A tyrosine near the end of a helix, with leucine, isoleucine and phenylalanine side chains close by, marks the site where this nanobody meets its target, a helix-turn-helix transcriptional regulator from Thalassomonas. All structures and binding effects described here come from prediction, and none has been measured.

Target sequence: MSSAEQLLQFNESIRAEPLLPFTITPVKPVETLTAKELFFIHQLDKITAEHHHDLLFNSSVAAKLLATSQRQLHRKLTQLFQKNFTQYLGQYRLARALPLLKTGLQIVLICDMVGFSSPSYFAKCFKKTYGITPKQFQQGKR

Starting nanobody: QVQLQESGGGLVQPGGSLRLSCAASGTNSRGNDAGWYRQAPGKERELVASIYPLDITWYAESVEGRFTISRDNVKNTLYLQMNSLKPEDTAMYYCRDFNYDSWGQGTQVTVSS

Modelled complex:
């Protein structure tokens, strides 16, 4: 299926059903995004949801899944998110850890489930991004 | 980059309610992770409520069940609904954008005993 055909099918799908919230928010208001931008953001969110647990998931793999080059992927990430792929993926993994932390699962297990190889690095990144440690987040209230 | 302005503070009797607002503006201000801090005289600034991706929330034990954090992404505004206020809730309240580590100027909440 060509990129043009995929965009047409995406446009029809957003008319029938509203998009779910994106895990990583683009820098522009959603209502100001073009259909082409929304399609890219949706496809990026979809492949990242499927692959973020995998330590081997990287910009090369992501570009292949999106049928684009690494250069074009980088350009779109910069334009839409002001992030490189490593930053986008890292923040995605941290965000996916939040609902898992609420379940009370062990932090070491959650770290692995979201694709971090090191629990200490996970905790450092989590605190930098969210202002408290994963343990503090688990111990807090609803 | 991100500018924050708190409002909604004031003087209230114990048991009363207030709703704080934090209007965000500037480049990259939409949908950011954010929280409310407070600082009582002579105390360190403390996080009391925060909101994260997928609208996941966190509350300090001291305010659990009484405070509710929320946001309106259309208005780009963060809220703190404070119910059942106690004299110990008296503090300067600040909003913070975690993505850019930006702070507002604060709004005073005073609960008279």
């Amino acid at each position: 299926m060509s990129s043009a055909e995929q965009l047409l099918q995406f446009n029809e799908s957003i008319r029938a059903e509203p998009l779910l919230p994106f895990t990583i928010t683009p820098v522009k208001p959603v209502e100001t995004l073009t259909a082409k931008e929304l399609f890219f953001i949706h496809q990026l969110d979809k492949i990242t949801a499927e692959h973020h647990h995998d330590l081997l998931f990287n910009s090369s793999v992501a570009a292949k899944l999106l049928a684009t080059s690494q250069r074009q992927l980088h350009r779109k990430l910069t334009q839409l998110f002001q992030k490189n792929f490593t930053q986008y993926l890292g923040q995605y993994r941290l965000a996916r850890a939040l609902p898992l932390l609420k379940t009370g699962l062990q932090i070491v297990l959650i770290c692995d489930m979201v694709g971090f190889s090191s629990p200490s690095y996970f905790a450092k990144c989590f605190k930098k991004t969210y202002g408290i440690t994963p343990k503090q987040f688990q111990q807090g209230k609803r | 980059q991100v500018q924050l302005q708190e409002s909604g503070g004031g003087l209230v009797q114990p048991g009363g309610s207030l709703r704080l607002s934090c209007a965000a503006s500037g480049t990259n201000s939409r949908g950011n992770d954010a929280g409310w801090y407070r600082q009582a005289p002579g105390k360190e600034r403390e996080l009391v409520a925060s909101i994260y991706p997928l609208d996941i929330t966190w509350y300090a034990e001291s305010v659990e069940g009484r405070f509710t954090i929320s946001r309106d992404n259309v208005k780009n505004t963060l809220y703190l609904q404070m119910n059942s206020l106690k004299p110990e809730d008296t503090a300067m309240y600040y909003c913070r954008d975690f993505n850019y580590d930006s702070w507002g100027q604060g709004t005073q909440v005073t609960v008279s005993s």

Both chains are numbered sequentially, with no antibody scheme applied. At the start, the binder's CDR2 residues Tyr52, Pro53, Ile56 and Trp58 cover a largely hydrophobic patch formed by the target's Ala95, Leu98, Pro99, Tyr130, Ile132 and Phe137. CDR1 reaches a target loop around Val27 and Pro29. Each step modifies the incumbent, the best design up to that point.

The first step combines Asn28Thr in CDR1 with Asn99Gln in CDR3, and predicted affinity rises. The binder's Asn28 lay against the target's Val27 and hydrogen-bonded to Gln82, whereas threonine only grazes Gln82. Position 99, previously without a steady contact, now just reaches the target's Lys83. These faint contacts do not explain the gain, and neither substitution can be credited alone. Both are kept.

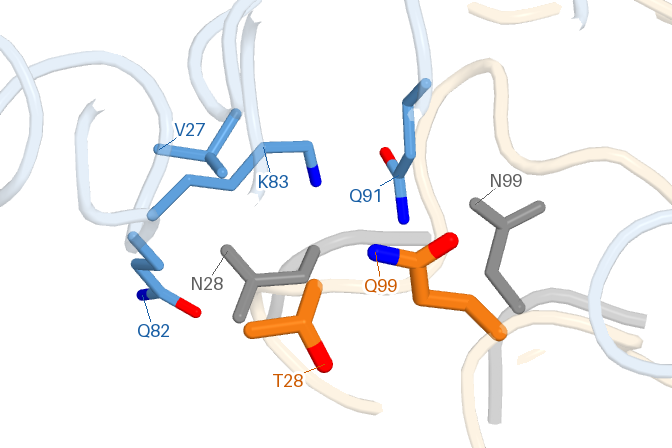
Asn28Thr and Asn99Gln near the target's Val27, Gln82, Lys83 and Gln91, with old side chains in gray, new ones in orange and target residues in blue. In every panel, a dashed line is a polar contact in that particular model; the text goes by what most predictions agree on, which may be fewer bonds.

Arg30Val in CDR1 with Trp58Ile in CDR2 gives a far poorer predicted binder. In the incumbent, Arg30 touches the target's Pro29, while Trp58 covers Ile132, Phe137 and Gly140 and hydrogen-bonds to the backbone of Gln136 and Phe137. Isoleucine has neither the indole's breadth nor its donor, which may matter. The variant cannot be placed reliably on the target, however, so its contacts are unknown. The pair is dropped.

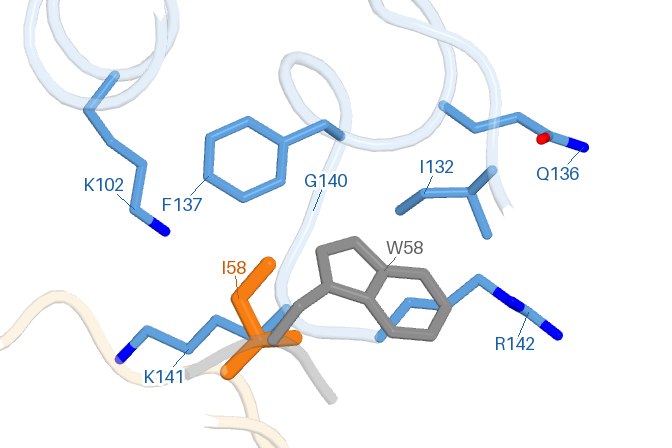
Trp58Ile beside the target's Ile132, Gln136, Phe137 and Gly140.

With Tyr52Leu and Leu54Phe, both in CDR2, predicted affinity rises. Leu52 retains the tyrosine's contacts with the target's Leu98, Tyr130 and Phe137, giving up a hydrogen bond to the Tyr130 backbone. Position 54 goes from marginal contact to resting on the target's Arg96 and Pro99, plausibly because a flat ring suits arginine and proline surfaces. The pose also shifts, and the binder's Asn32 gains a hydrogen bond to the target's Thr25. The pair joins the incumbent.

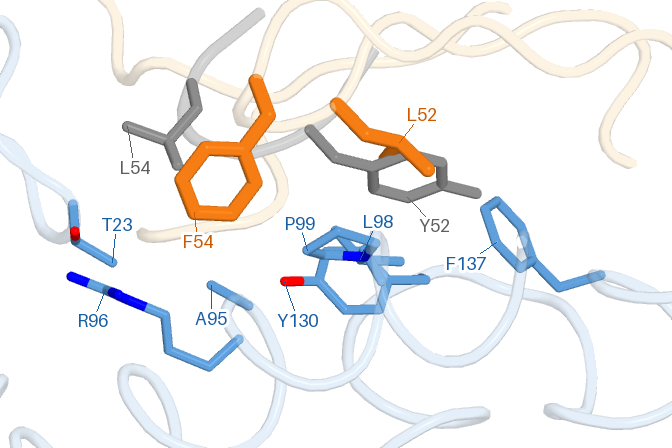
Tyr52Leu and Leu54Phe among the target's Arg96, Leu98, Pro99, Tyr130 and Phe137.

Phe98Met, alone in CDR3, makes a better predicted binder. The phenylalanine touched the target's Thr129 and Tyr130, and methionine keeps only Tyr130, while the binder's Tyr100 gains a hydrogen bond to the backbone of the target's Phe81. A flexible hydrophobic chain may let CDR3 settle more comfortably than a rigid ring does. Met98 is carried forward.

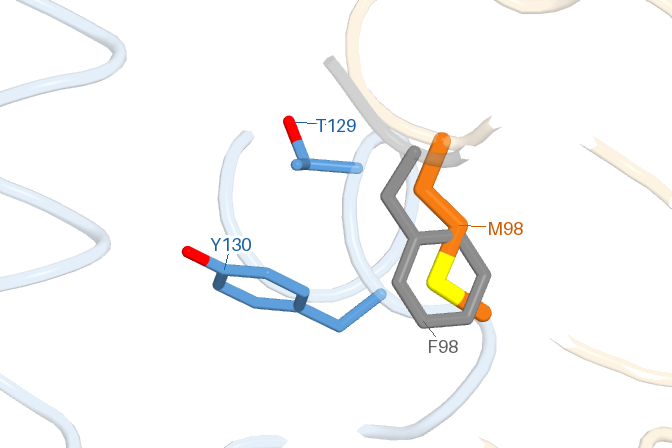
Phe98Met next to the target's Thr129 and Tyr130.

Next come Pro53Asn and Phe54Gly in CDR2, and predicted affinity falls. Asn53 still meets the target's Leu98 but loses proline's contact with Ala95. Glycine leaves nothing to cover the target's Ala95, Arg96 and Pro99, and the binder's Tyr100 loses its bond to Phe81. The missing ring is a likely cause, though this step cannot separate the substitutions. The incumbent stands.

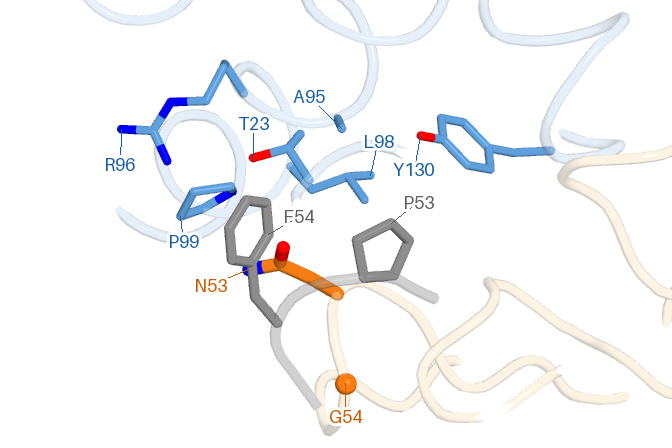
Pro53Asn and Phe54Gly facing the target's Ala95, Arg96, Leu98 and Pro99.

Pairing Phe54Gly with Thr57Lys, also in CDR2, yields a much poorer predicted binder. Thr57 only brushed the target's Arg142, and lysine finds no steady partner. Position 54 again gives up the target's Ala95, Arg96 and Pro99, which looks like the more serious loss. Neither substitution is retained.

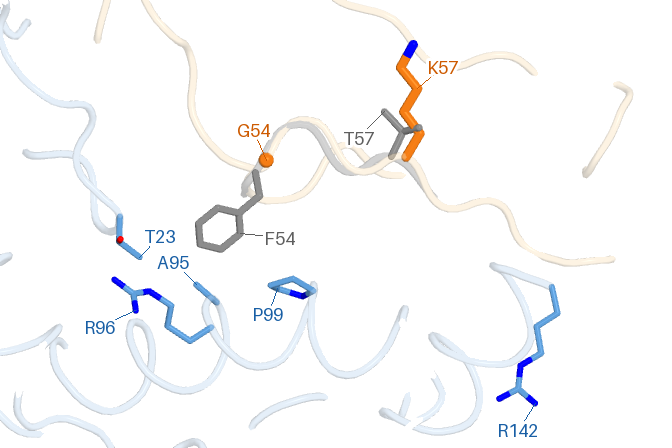
Phe54Gly and Thr57Lys with the target's Ala95, Arg96, Pro99 and Arg142.

Predicted affinity falls with Leu52Phe. The ring meets the same target residues as leucine, namely Leu98, Tyr130 and Phe137, so the extra bulk brings this position no new partner. Contacts change elsewhere: the binder's Tyr59 gains a backbone bond to the target's Lys141, and Tyr100 loses its bond to Phe81. Leucine may simply fit the space better, and it stays.

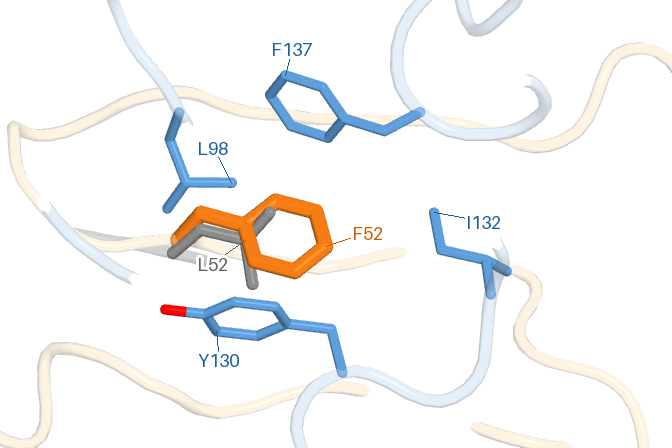
Leu52Phe against the target's Leu98, Tyr130, Ile132 and Phe137.

When Phe54Gly is made by itself, predicted affinity falls sharply. Contact with the target's Ala95, Arg96 and Pro99 disappears, as does the bond from the binder's Tyr100 to Phe81. This isolates the importance of Phe54, which probably both buries surface and steadies the pose. The milder drop when Pro53Asn accompanied it suggests that Asn53 partly compensates. Phe54 remains.

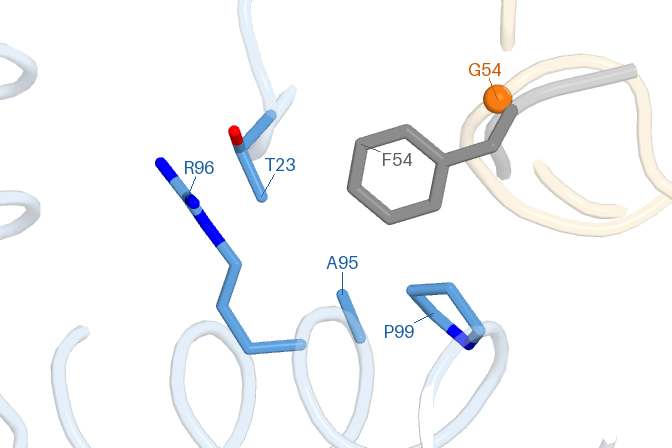
Phe54Gly opposite the target's Thr23, Ala95, Arg96 and Pro99.

Gly31Leu in CDR1, together with Pro53Asn and Asp55Gly in CDR2, produces a better predicted binder. Positions 31 and 55 have no steady target contact before or after. Position 53 leaves the target's Ala95 and Leu98 for Thr23, where the asparagine hydrogen-bonds to the backbone. The binder's Gln99 also gains a bond to that backbone and a contact with Ile24, and Asp33 meets the target's Tyr130. Amides suit a loop's exposed peptide groups, which may explain the gain, although the credit belongs to the set. All three enter the incumbent.

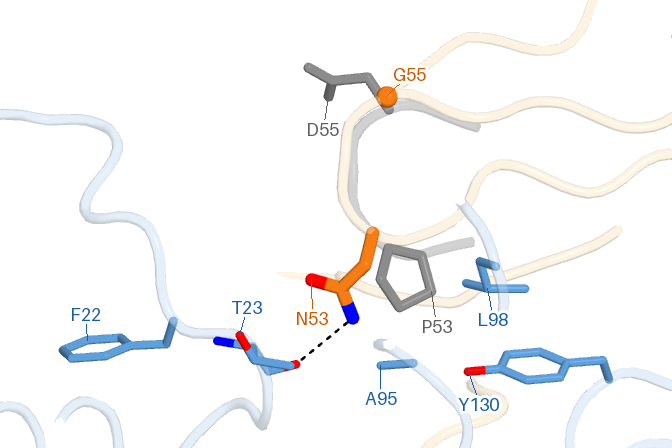
Pro53Asn and Asp55Gly near the target's Phe22, Thr23, Ala95 and Leu98.

The combination of Phe54Trp and Trp58Tyr in CDR2 with Tyr100Pro in CDR3 is a far poorer predicted binder. Both new aromatics keep their predecessors' contacts, with Trp54 adding the target's Thr23 and Tyr58 adding Gly140. Proline, however, loses everything Tyr100 had: hydrogen bonds to the backbone of the target's Thr25 and Phe81, and contact with Val27 and Lys83. The pose shifts and the binder's Gln99 loses its hold on the Thr23 to Thr25 backbone, so disruption of CDR3 is the likeliest explanation. The set is discarded.

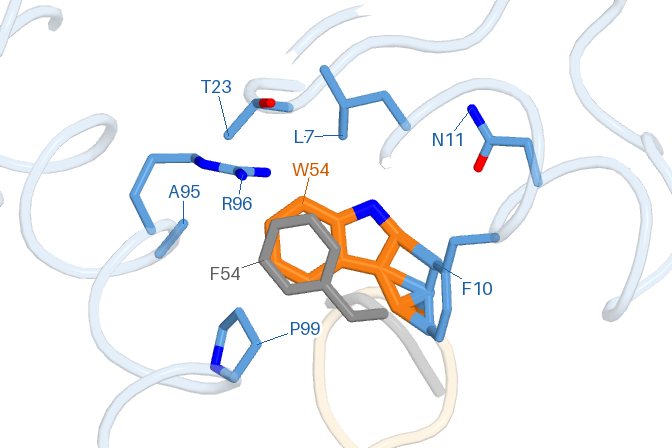
Phe54Trp with the target's Thr23, Ala95, Arg96 and Pro99.

Phe54Trp with Met98Gln lowers predicted affinity. Tryptophan covers the same target residues as phenylalanine, Ala95, Arg96 and Pro99, and glutamine still touches Tyr130. Nearby, the binder's Asp33 loses Tyr130 and Asn53 no longer rests on Thr23. Either crowding by the larger ring or a polar amide in place of methionine could be responsible. The incumbent is unchanged.

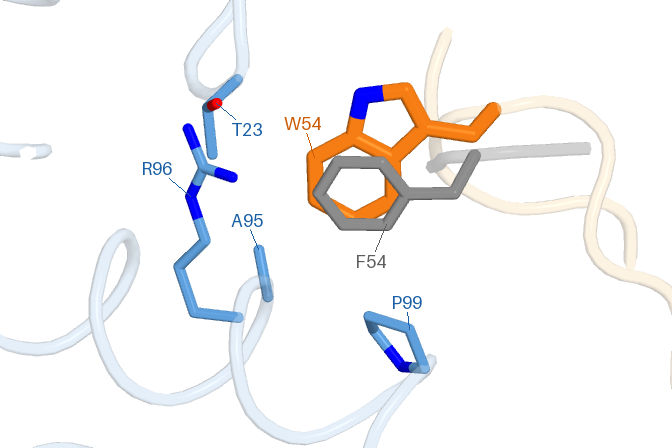
Phe54Trp over the target's Ala95, Arg96 and Pro99.

Gly26Ala in CDR1 leaves predicted affinity about level. Either residue only skims the target's Pro29, so the added methyl seems to have little to do, and the loss of the binder's Phe54 contact with Ala95 brings no clear penalty. Gly26 is retained.

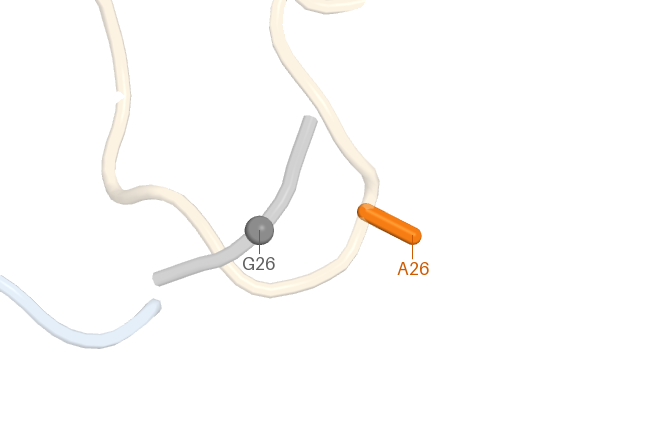
Gly26Ala, with the old binder laid onto the new pose and no target residue close enough to be drawn.

Tyr100Phe removes a single hydroxyl from CDR3, and the result is a poorer predicted binder. The ring stays on the target's Val27, but the hydrogen bonds to the Thr25 and Phe81 backbone and the contact with Lys83 are gone. The binder's Gln99 also loses its backbone bond to Lys83. The hydroxyl appears to anchor this part of the loop, and tyrosine stays.

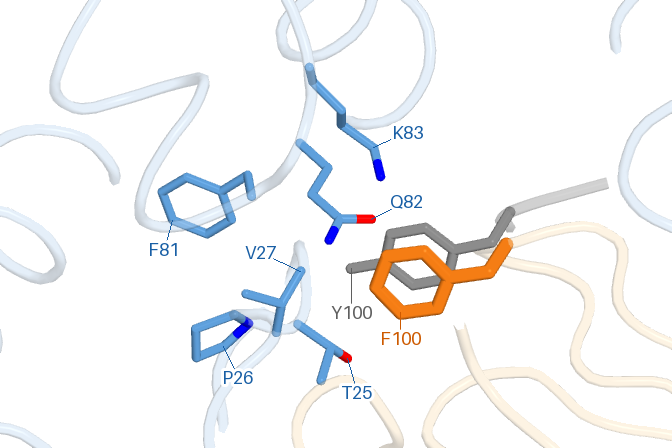
Tyr100Phe among the target's Thr25, Val27, Phe81 and Lys83.

Under Thr57Lys and Gln99Asp, predicted affinity falls. Thr57 was only loosely near the target's Lys102 and Lys141, and lysine makes no steady contact. The binder's Gln99 hydrogen-bonded to the backbone of Thr23 and Thr25 and to the Thr25 side chain, while lying against Ile24. Aspartate bonds with the target's Lys83 and Gln91 but loses that whole stretch, probably because it is shorter and its carboxylate cannot donate hydrogen bonds. Both are set aside.

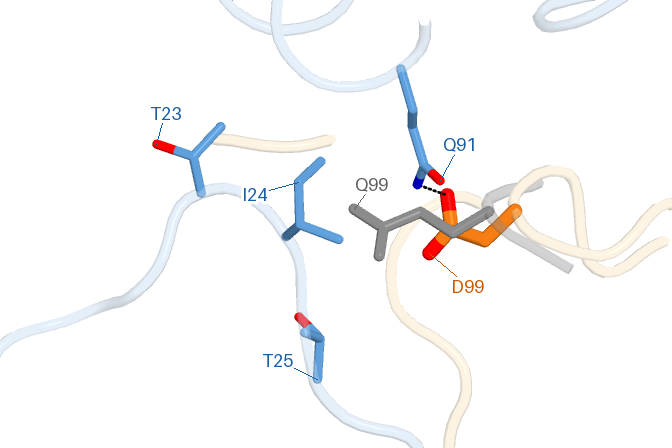
Gln99Asp beside the target's Thr23, Ile24, Thr25 and Gln91.

Gln99Asn on its own also gives a poorer predicted binder. The amide is preserved, yet the contacts with the target's Thr23, Ile24 and Thr25 vanish, and those with Lys83 and Gln91 become tenuous. Since the side chains differ by one methylene, reach seems to matter as well as chemistry. Gln99 keeps its place.

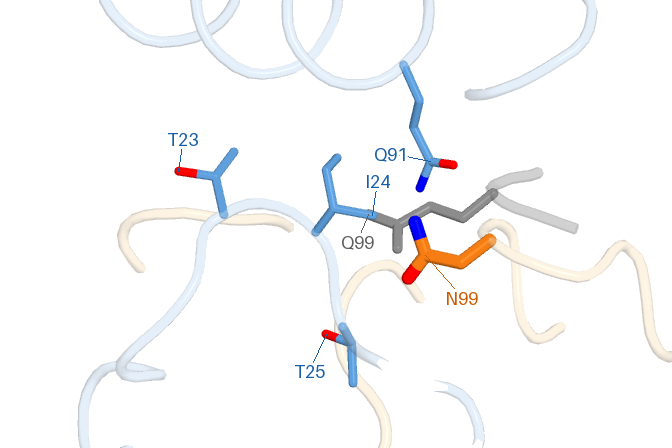
Gln99Asn with the target's Thr23, Ile24, Thr25 and Gln91.

Ser29Asn, Thr57Tyr and Gln99Ser span the three CDRs, and together they reduce predicted affinity. Asn29 keeps the target's Pro29 but loses Val30, and Tyr57 merely brushes Arg142. Ser99 preserves the main-chain bonds to the target's Lys83 and Gln91 but no longer engages Thr23 to Thr25. That fits the need for length at binder position 99, though the other substitutions may contribute. None is adopted.

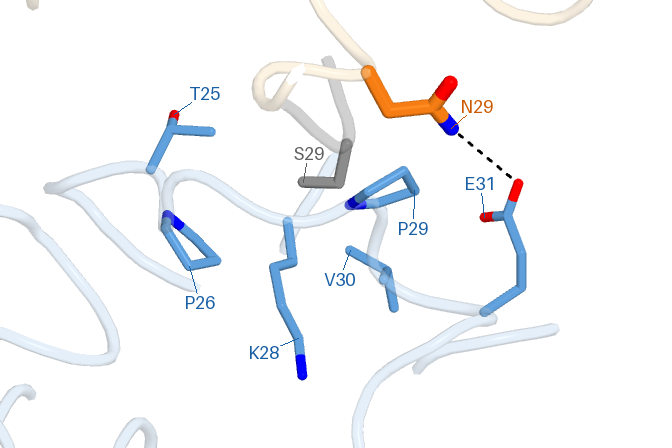
Ser29Asn near the target's Lys28, Pro29, Val30 and Glu31.

Reverting two positions with Leu52Tyr and Gln99Asn makes a poorer predicted binder. Tyr52 regains its bond to the backbone of the target's Tyr130 and trades Leu98 for Ile132. Asn99 keeps only its main-chain bonds to Lys83 and Gln91. The pose shifts, and the binder's Asn53 lets go of Thr23. Gln99Asn was unfavorable alone, so the tyrosine's share is unclear, but its bond does not rescue the design. The incumbent holds.

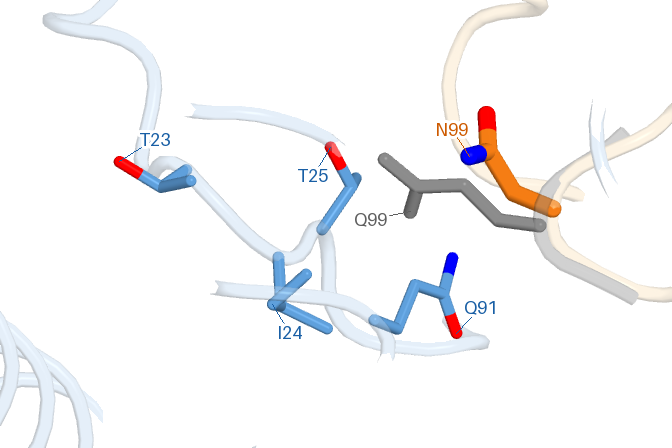
Gln99Asn facing the target's Thr23, Ile24, Thr25 and Gln91.

The best design overall carries Asn28Thr, Gly31Leu, Tyr52Leu, Pro53Asn, Leu54Phe, Asp55Gly, Phe98Met and Asn99Gln. It is a far better predicted binder than the start, and its interface is modelled with confidence.

Final nanobody: QVQLQESGGGLVQPGGSLRLSCAASGTTSRLNDAGWYRQAPGKERELVASILNFGITWYAESVEGRFTISRDNVKNTLYLQMNSLKPEDTAMYYCRDMQYDSWGQGTQVTVSS

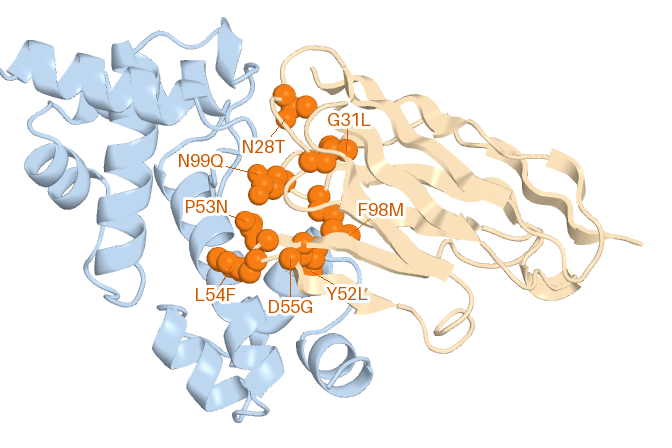
The final complex, with the target in pale blue, the binder in pale orange and side chains that differ from the start as orange spheres.

The predictions favor a binder that combines hydrophobic cover of the target's helices with hydrogen bonds to its neighboring loop. On the helices, they favor leucine at binder position 52 against Leu98, Tyr130 and Phe137, phenylalanine at 54 over Ala95, Arg96 and Pro99, and flexible methionine at 98 beside Tyr130. The binder's Ile56 and Trp58 complete this cover, though neither is varied alone. Along the target's Thr23 to Val27, they favor the long amide of Gln99 and the hydroxyl-bearing ring of Tyr100, supported by the binder's Asn32 and Asn53.

The substitutions to avoid, by these predictions, are those that strip the ring from binder position 54, shorten position 99 or remove the hydroxyl at 100. Phenylalanine at 52 is also disfavored. Tryptophan at 54 and lysine or tyrosine at 57 appear only in poorer combinations, so the case against them is less certain.